The target is a tyrosine-type recombinase/integrase from Actinomycetes, or possibly a single domain of it.

Target sequence: MHDPRGGPRERRILRMAVELGMRRAEIAVGHSDDLVQDLTGWSIVAHGKGGKDRVLPLPESLAADLCALPAGWMFPGQVDGHLSPRWVGKLATRLLPGEWTLHSLRHRFADRAWEASDHDVFAVQDLLGHASPVTTRRYVPQANRDRLRAIVVAAAA

Starting design, a 76-residue minibinder: MPSFIRTADLPDGSVAYVQFKPLRPGKAYLYVARFSKDEPKSLAGVVLDDRAEEEAKKLLREIAGEEAVRRVFEEQ

Predicted structure:
Amino acid sequence: MHDPRGGPRERRILRMAVELGMRRAEIAVGHSDDLVQDLTGWSIVAHGKGGKDRVLPLPESLAADLCALPAGWMFPGQVDGHLSPRWVGKLATRLLPGEWTLHSLRHRFADRAWEASDHDVFAVQDLLGHASPVTTRRYVPQANRDRLRAIVVAAAA
Amino acid sequence: MPSFIRTADLPDGSVAYVQFKPLRPGKAYLYVARFSKDEPKSLAGVVLDDRAEEEAKKLLREIAGEEAVRRVFEEQ
Repeated sequence: MHDPRGGPRERRILRMAVELGMRRAEIAVGHSDDLVQDLTGWSIVAHGKGGKDRVLPLPESLAADLCALPAGWMFPGQVDGHLSPRWVGKLATRLLPGEWTLHSLRHRFADRAWEASDHDVFAVQDLLGHASPVTTRRYVPQANRDRLRAIVVAAAA
Repeated sequence: MPSFIRTADLPDGSVAYVQFKPLRPGKAYLYVARFSKDEPKSLAGVVLDDRAEEEAKKLLREIAGEEAVRRVFEEQ
């Protein structure tokens, strides 16, 4: 995606929403320390609301892009060193057609992950950070890292 | 506390694997796996830094059993 109205930063914001399903608040606080590598590949830790973190497998191309960034905040700015979530959203809408927003891109990811997982609601919940707050939450481990990675890769294709 | 990777051979021929990476603020990434030819398993998560060893033992016990925990953490 090459648009003269936005640069690599804005395109990166869009990719994190559409390829990972990240919320604008999670994107805004992205940091090089959130990038982790294990035997299955690169992932990013998304810091969700209420201190609820999740580990998102990275597609290879996005992993290469994020790992090439300088150490520190991925999106430097005025709020404790990073951009505000509101400003992240504004930057993204410059590149989006019509009434599309980062929230729309997250929904697109959710739909693609739903299909790529063969309708596995638990895998999709793990990727989106949707926790059932009361009964079944945190006792369902993020099992099978290879499966979650395959879903993300297929959804990003 | 610094990053680590620990492994141990298990009696059934599988390998236990634990990886820890500190994250900010006060958290850590854990990746725990049992590598076997038949049924490899892995779990990952983010835990509080001061509970990281306790959580790593819990996760490893769940997928690889008490012997794995003993060999990775108690035979240092």

The site spans several target strands and their neighboring loops and helices. It mixes hydrophobic residues (Val36, Leu39, Val45, Val55) with acidic ones (Asp34, Asp38, Asp53) and includes the stretch from Arg137 to Asp146. All structures and binding outcomes here are computed, and none is measured. Each trial adds a mutation to the reference, the best design so far, which is initially the starting design.

Trial 1 is Y29T, in binder strand 3, where Tyr29 rests on target Val36 and Val55 and hydrogen-bonds to Asp38. Predicted binding trails that of the reference by a wide margin. The variant has no reliable pose to inspect, but threonine is probably too short to replace the ring.

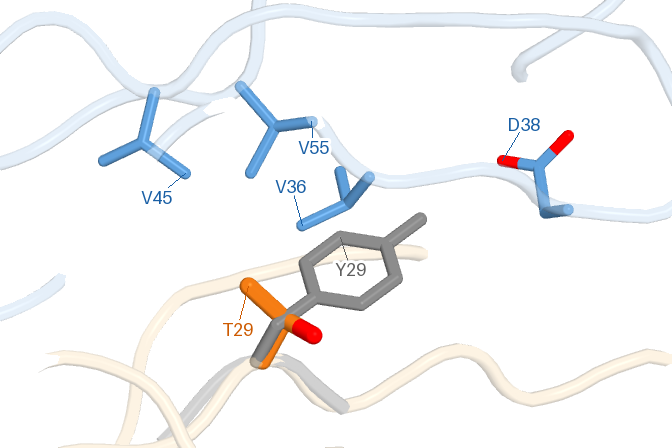
Y29T, with the old side chain in gray, the new one in orange, and target Val36, Asp38, Val45 and Val55 in blue. These views use one predicted model apiece and draw its polar contacts as dashes; the description keeps to bonds found in a majority of the models.

Trial 2 is S42I, in binder strand 4, where Ser42 only grazes the target from Gln142 to Arg145. Modelled binding after the mutation is about the same. Ile42 lies against target Gln142 and their backbones hydrogen-bond. Other hydrogen bonds appear nearby, while binder Tyr31 loses target Thr40. The added contacts bring no net benefit, and the mutation is not kept.

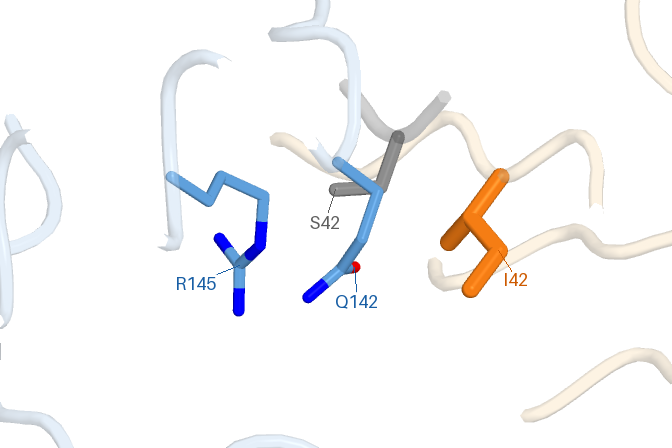
S42I beside target Gln142 and Arg145.

Trial 3, Y29F, removes the hydroxyl through which binder Tyr29 bonds to target Asp38. Predicted affinity holds, and the reference is unchanged. Phe29 still covers target Val36 and Val55, suggesting that in this background the ring matters more than the hydrogen bond.

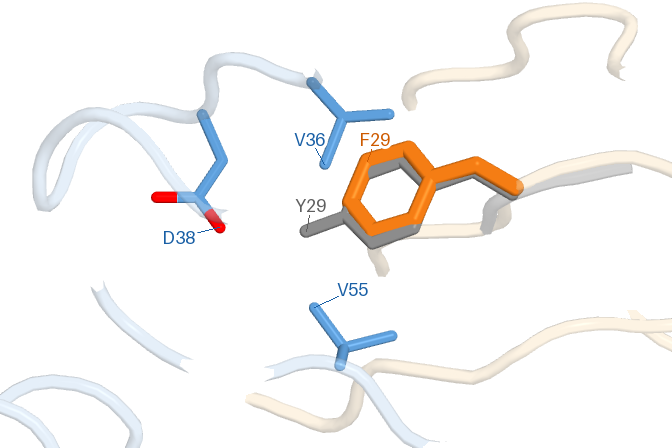
Y29F with target Val36, Asp38 and Val55.

Trial 4, Y29I, puts a branched aliphatic side chain in place of the same ring over target Val36 and Val55. In silico, affinity declines sharply relative to the reference. As with threonine, the binder cannot be placed with confidence. Hydrophobicity alone seems insufficient, and the position probably needs the reach and flat face of an aromatic ring.

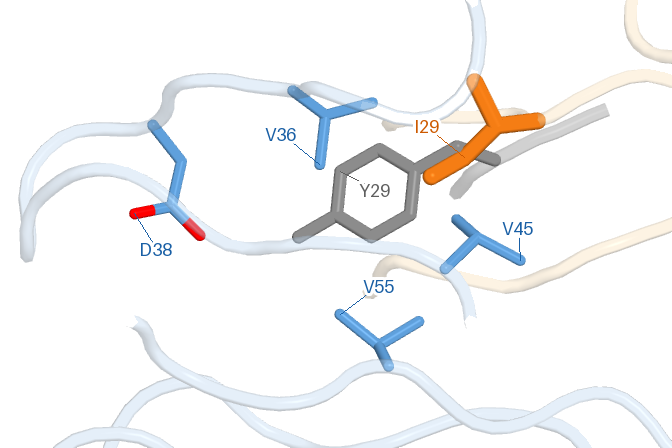
Y29I with target Val36, Asp38, Val45 and Val55.

Trial 5 is E62Q, in binder helix 1, where Glu62 has no lasting contact with the target. With it installed, the design is expected to be an equivalent binder, and the reference stands. Gln62 also stays unengaged, which likely explains why removing the charge matters little.

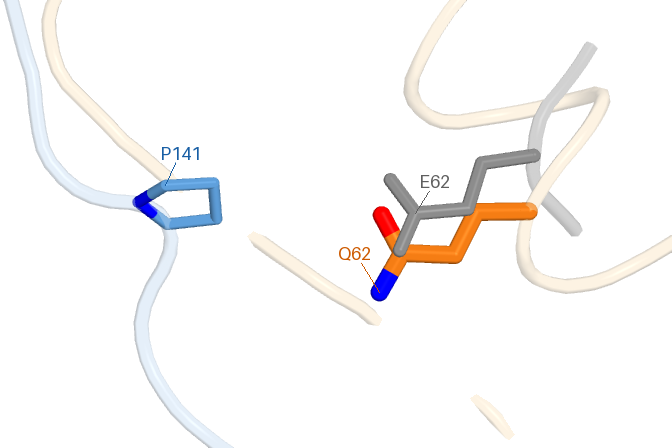
E62Q shown with target Pro141.

Trial 6 is A44H, in binder strand 4, where Ala44 sits against target Arg145. Computed binding resembles that of the reference, so alanine stays. His44 contacts target Val55 instead, while binder Lys21 loses its hydrogen bond to the target Leu35 backbone and binder Arg24 leaves target His31. The gain and losses may cancel.

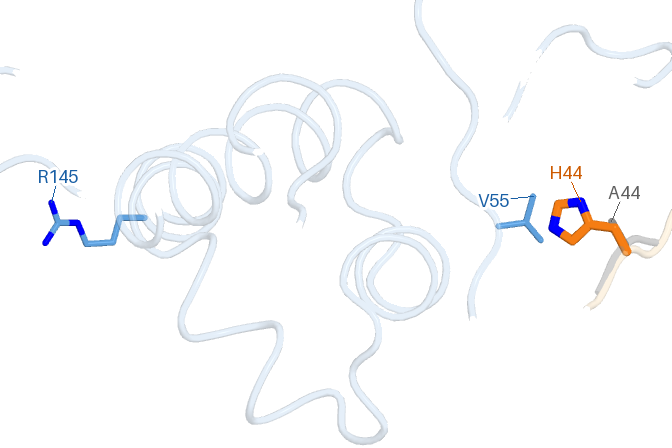
A44H with target Val55 and Arg145.

Trial 7 is Y31F, in binder strand 3, where Tyr31 lies against target Asp38, Thr40 and Arg145. Predicted binding after the mutation is much stronger, and this variant becomes the reference. Phe31 keeps those partners and adds target Leu39. Elsewhere, binder Arg24 trades target His31 and Trp73 for packing and a hydrogen bond with His47, and the backbone of binder Ser42 bonds to target Asn144. The tyrosine hydroxyl had no evident hydrogen-bond partner on the target, so removing it may lower the cost of burial and let the ring settle better.

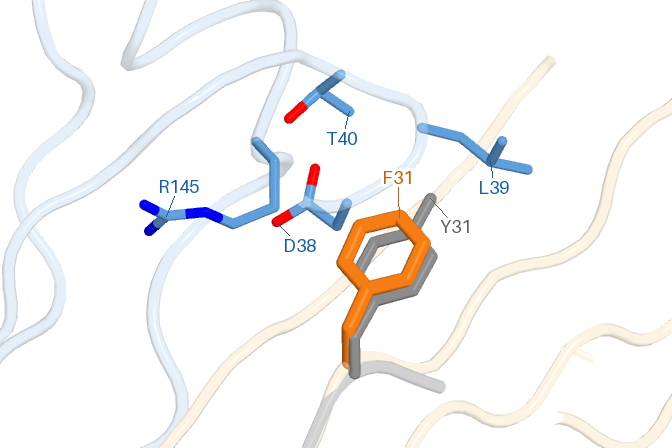
Y31F among target Asp38, Leu39, Thr40 and Arg145.

Trial 8 is V47I, in binder strand 4, where Val47 leans on target Tyr139. As a result, modelled affinity decreases. Ile47 only brushes that tyrosine, and binder Pro40 and Ser42 lose their hydrogen bonds to target Asn144. The extra carbon may nudge this target loop away.

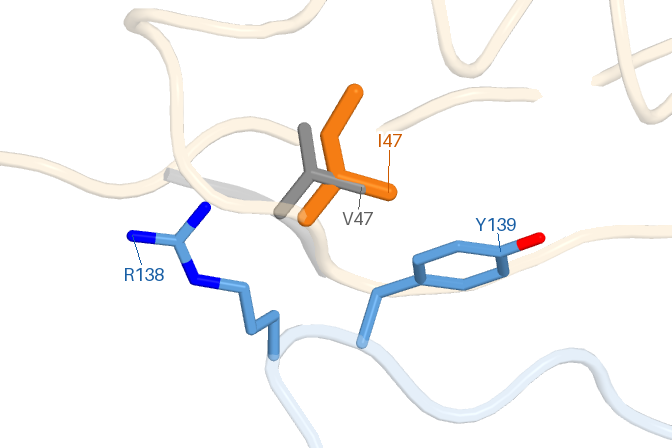
V47I beside target Arg138 and Tyr139.

Trial 9 is V46L, also in binder strand 4, where Val46 fits against target Val45 and Asp53. In silico, affinity falls far below that of the reference. Leu46 keeps both partners and also reaches target Arg54 and Val55, but binder Pro40 and Ser42 again let go of target Asn144. The longer side chain probably gains its local contacts at the expense of how the strand sits.

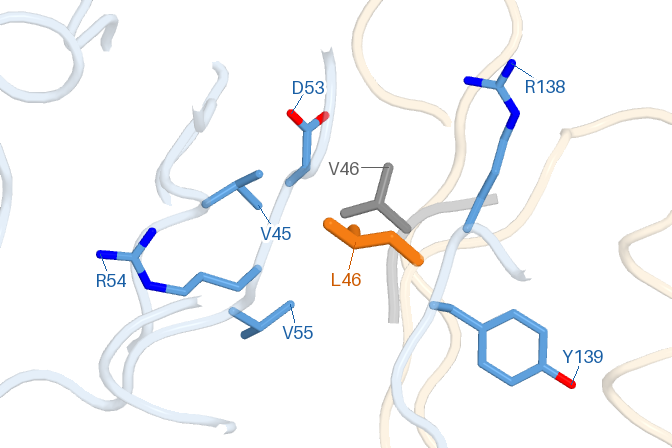
V46L with target Val45, Asp53, Arg54, Val55, Arg138 and Tyr139.

Trial 10 repeats Y29F, now alongside binder Phe31, again removing the hydroxyl bonded to target Asp38. With it installed, the design is predicted to be a far inferior binder. Phe29 touches target Val36, Asp38 and Val55, but hydrogen bonds from binder Arg24 to target His47 and from the binder Ser42 backbone to target Asn144 also disappear. The mutation was neutral in trial 3, so its effect depends on binder position 31. Perhaps the Tyr29 hydroxyl becomes an important anchor once the neighboring ring has lost its own.

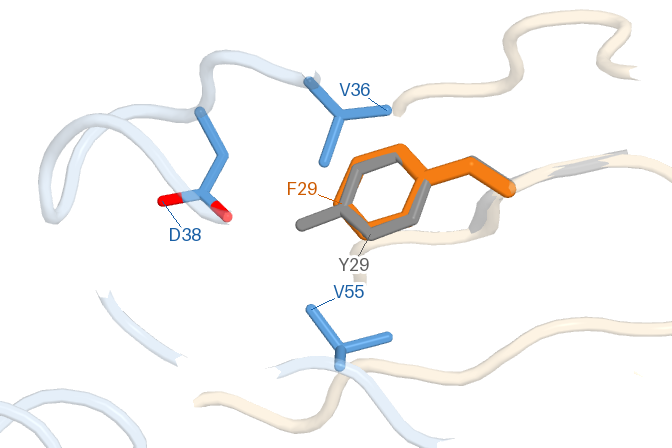
Y29F shown against target Val36, Asp38 and Val55.

Trial 11 is K27Y, in binder strand 3, where Lys27 forms a salt bridge with target Asp53. The variant trails the reference in computed binding. Tyr27 lies against target Arg138 and hydrogen-bonds to it, while binder Arg24 loses its salt bridge to target Asp34. The new contact apparently cannot repay the lost charge pairing on this acidic surface.

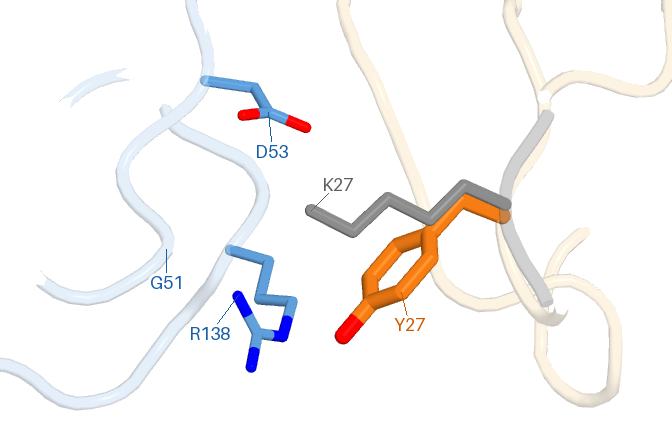
K27Y with target Gly51, Asp53 and Arg138.

Trial 12 is R24Q, in binder strand 2, where Arg24 pairs with target Asp34, hydrogen-bonds to the Val29 backbone, and both bonds to and rests on His47. Modelled binding after the mutation is weaker. Gln24 finds no stable partner, probably because it lacks arginine's length and positive charge.

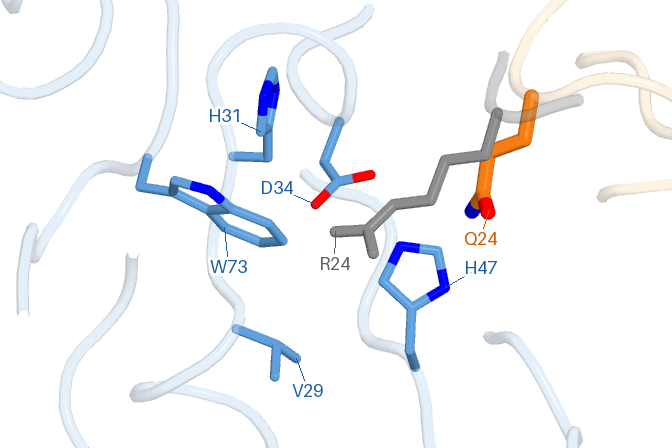
R24Q with target Val29, His31, Asp34, His47 and Trp73.

Trial 13 is Q19E, in binder strand 2, where Gln19 hydrogen-bonds to the backbone of target Gln37 and touches Asp38. Predicted affinity decreases steeply as a result. Glu19 disengages, and binder Lys21 moves its hydrogen bond from the backbone of target Leu35 to that of Gln37. Glutamate has nearly the same shape as glutamine, so the likely causes are the missing amide donor and repulsion from target Asp38.

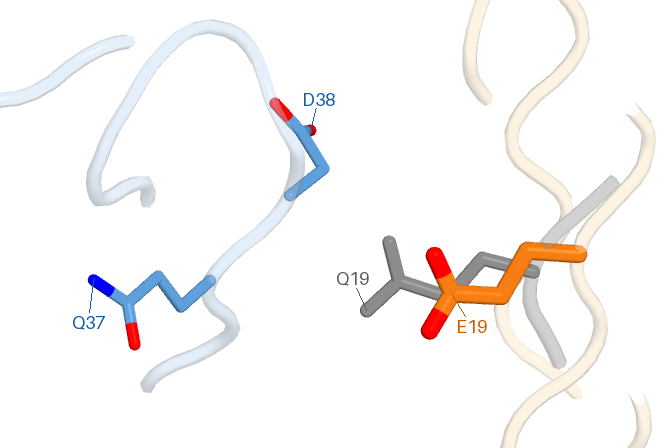
Q19E beside target Gln37 and Asp38.

Trial 14, V46G, removes the binder side chain that meets target Val45 and Asp53. In silico, affinity declines relative to the reference. The binder shifts, leaving Gly46 just skimming target Val55 and Arg145. Binder Lys41 and Leu43 pick up target Asp146 and binder Tyr29 bonds to target Arg145, but the hydrogen bonds to target Asn144 go. Valine probably helps fix the strand's position, which flexible glycine cannot do.

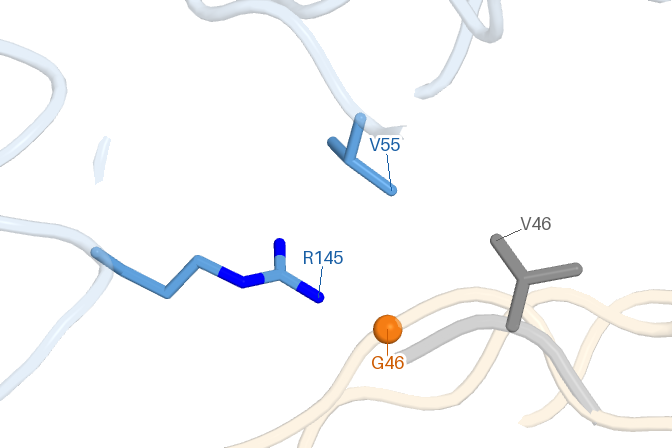
V46G with target Val55 and Arg145, the old binder superimposed on the new pose.

Trial 15 is F35R, in binder strand 3, where Phe35 contacts target Leu39. With it installed, the design is expected to be a superior binder, and it becomes the reference, retaining Y31F. Arg35 still lies on that leucine, while binder Pro40 loses its bond to target Asn144 and binder Val47 leaves target Tyr139. These contacts do not explain the gain. Arginine may keep the packing through its aliphatic stem while its charge suits the acidic site.

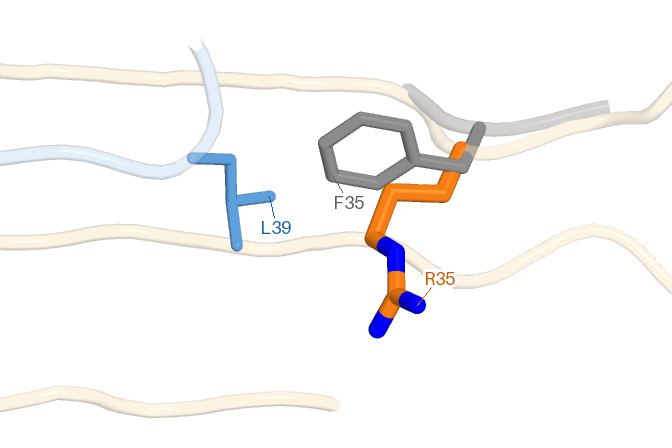
F35R beside target Leu39.

Trial 16, V46E, replaces the binder valine against target Val45 and Asp53 with an acidic residue. Predicted binding trails that of the reference. Glu46 keeps both contacts, and binder Pro40 regains its bond to target Asn144, but the new carboxylate sits close to target Asp53. Repulsion between them is the likely cost.

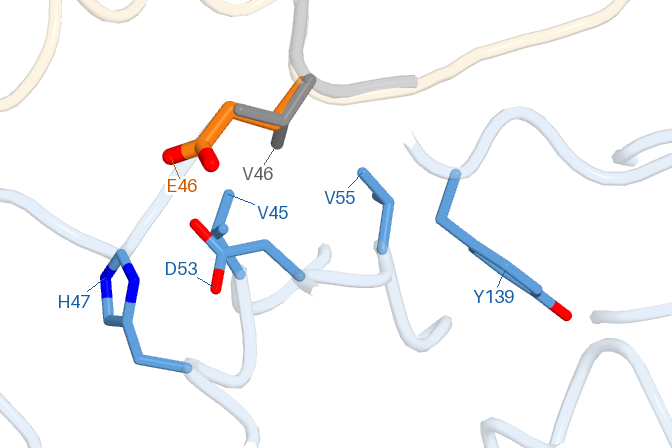
V46E with target Val45, His47, Asp53, Val55 and Tyr139.

The best design overall carries Y31F and F35R. It is predicted to bind far better than the starting design, with a confidently modelled interface.

Final sequence: MPSFIRTADLPDGSVAYVQFKPLRPGKAYLFVARRSKDEPKSLAGVVLDDRAEEEAKKLLREIAGEEAVRRVFEEQ

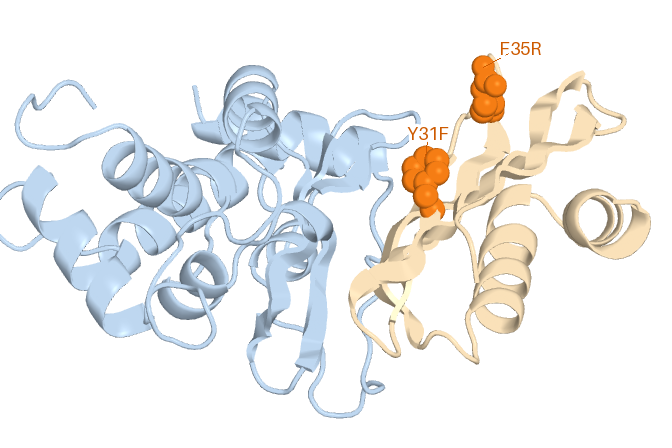
The whole final complex, with the target in pale blue, the binder in pale orange, and the Y31F and F35R side chains as orange spheres.

The predictions favor a binder whose strands present an aromatic center surrounded by hydrogen-bond donors and positive charges. Binder position 29 needs a ring over target Val36 and Val55, and position 31 does better with phenylalanine than tyrosine against target Asp38, Leu39, Thr40 and Arg145. With that phenylalanine present, position 29 should remain tyrosine, bonded to target Asp38. At binder position 46, valine suits target Val45 and Asp53 better than leucine, glycine or glutamate, and at position 47 it is preferred to isoleucine.

Around this center, the models favor binder Gln19 against the target Gln37 backbone, binder Arg24 and Lys27 paired with target Asp34 and Asp53 respectively, and binder Arg35 over target Leu39. Binder positions 42, 44 and 62 each tolerate the substitution tried in the starting design, although several later predicted losses coincide with binder Ser42 losing hydrogen bonds to target Asn144. The predictions argue against acidic side chains near target Asp38 or Asp53, extra bulk at binder positions 46 and 47, giving up the salt bridges, and assuming that a neutral mutation stays neutral after its neighbor changes.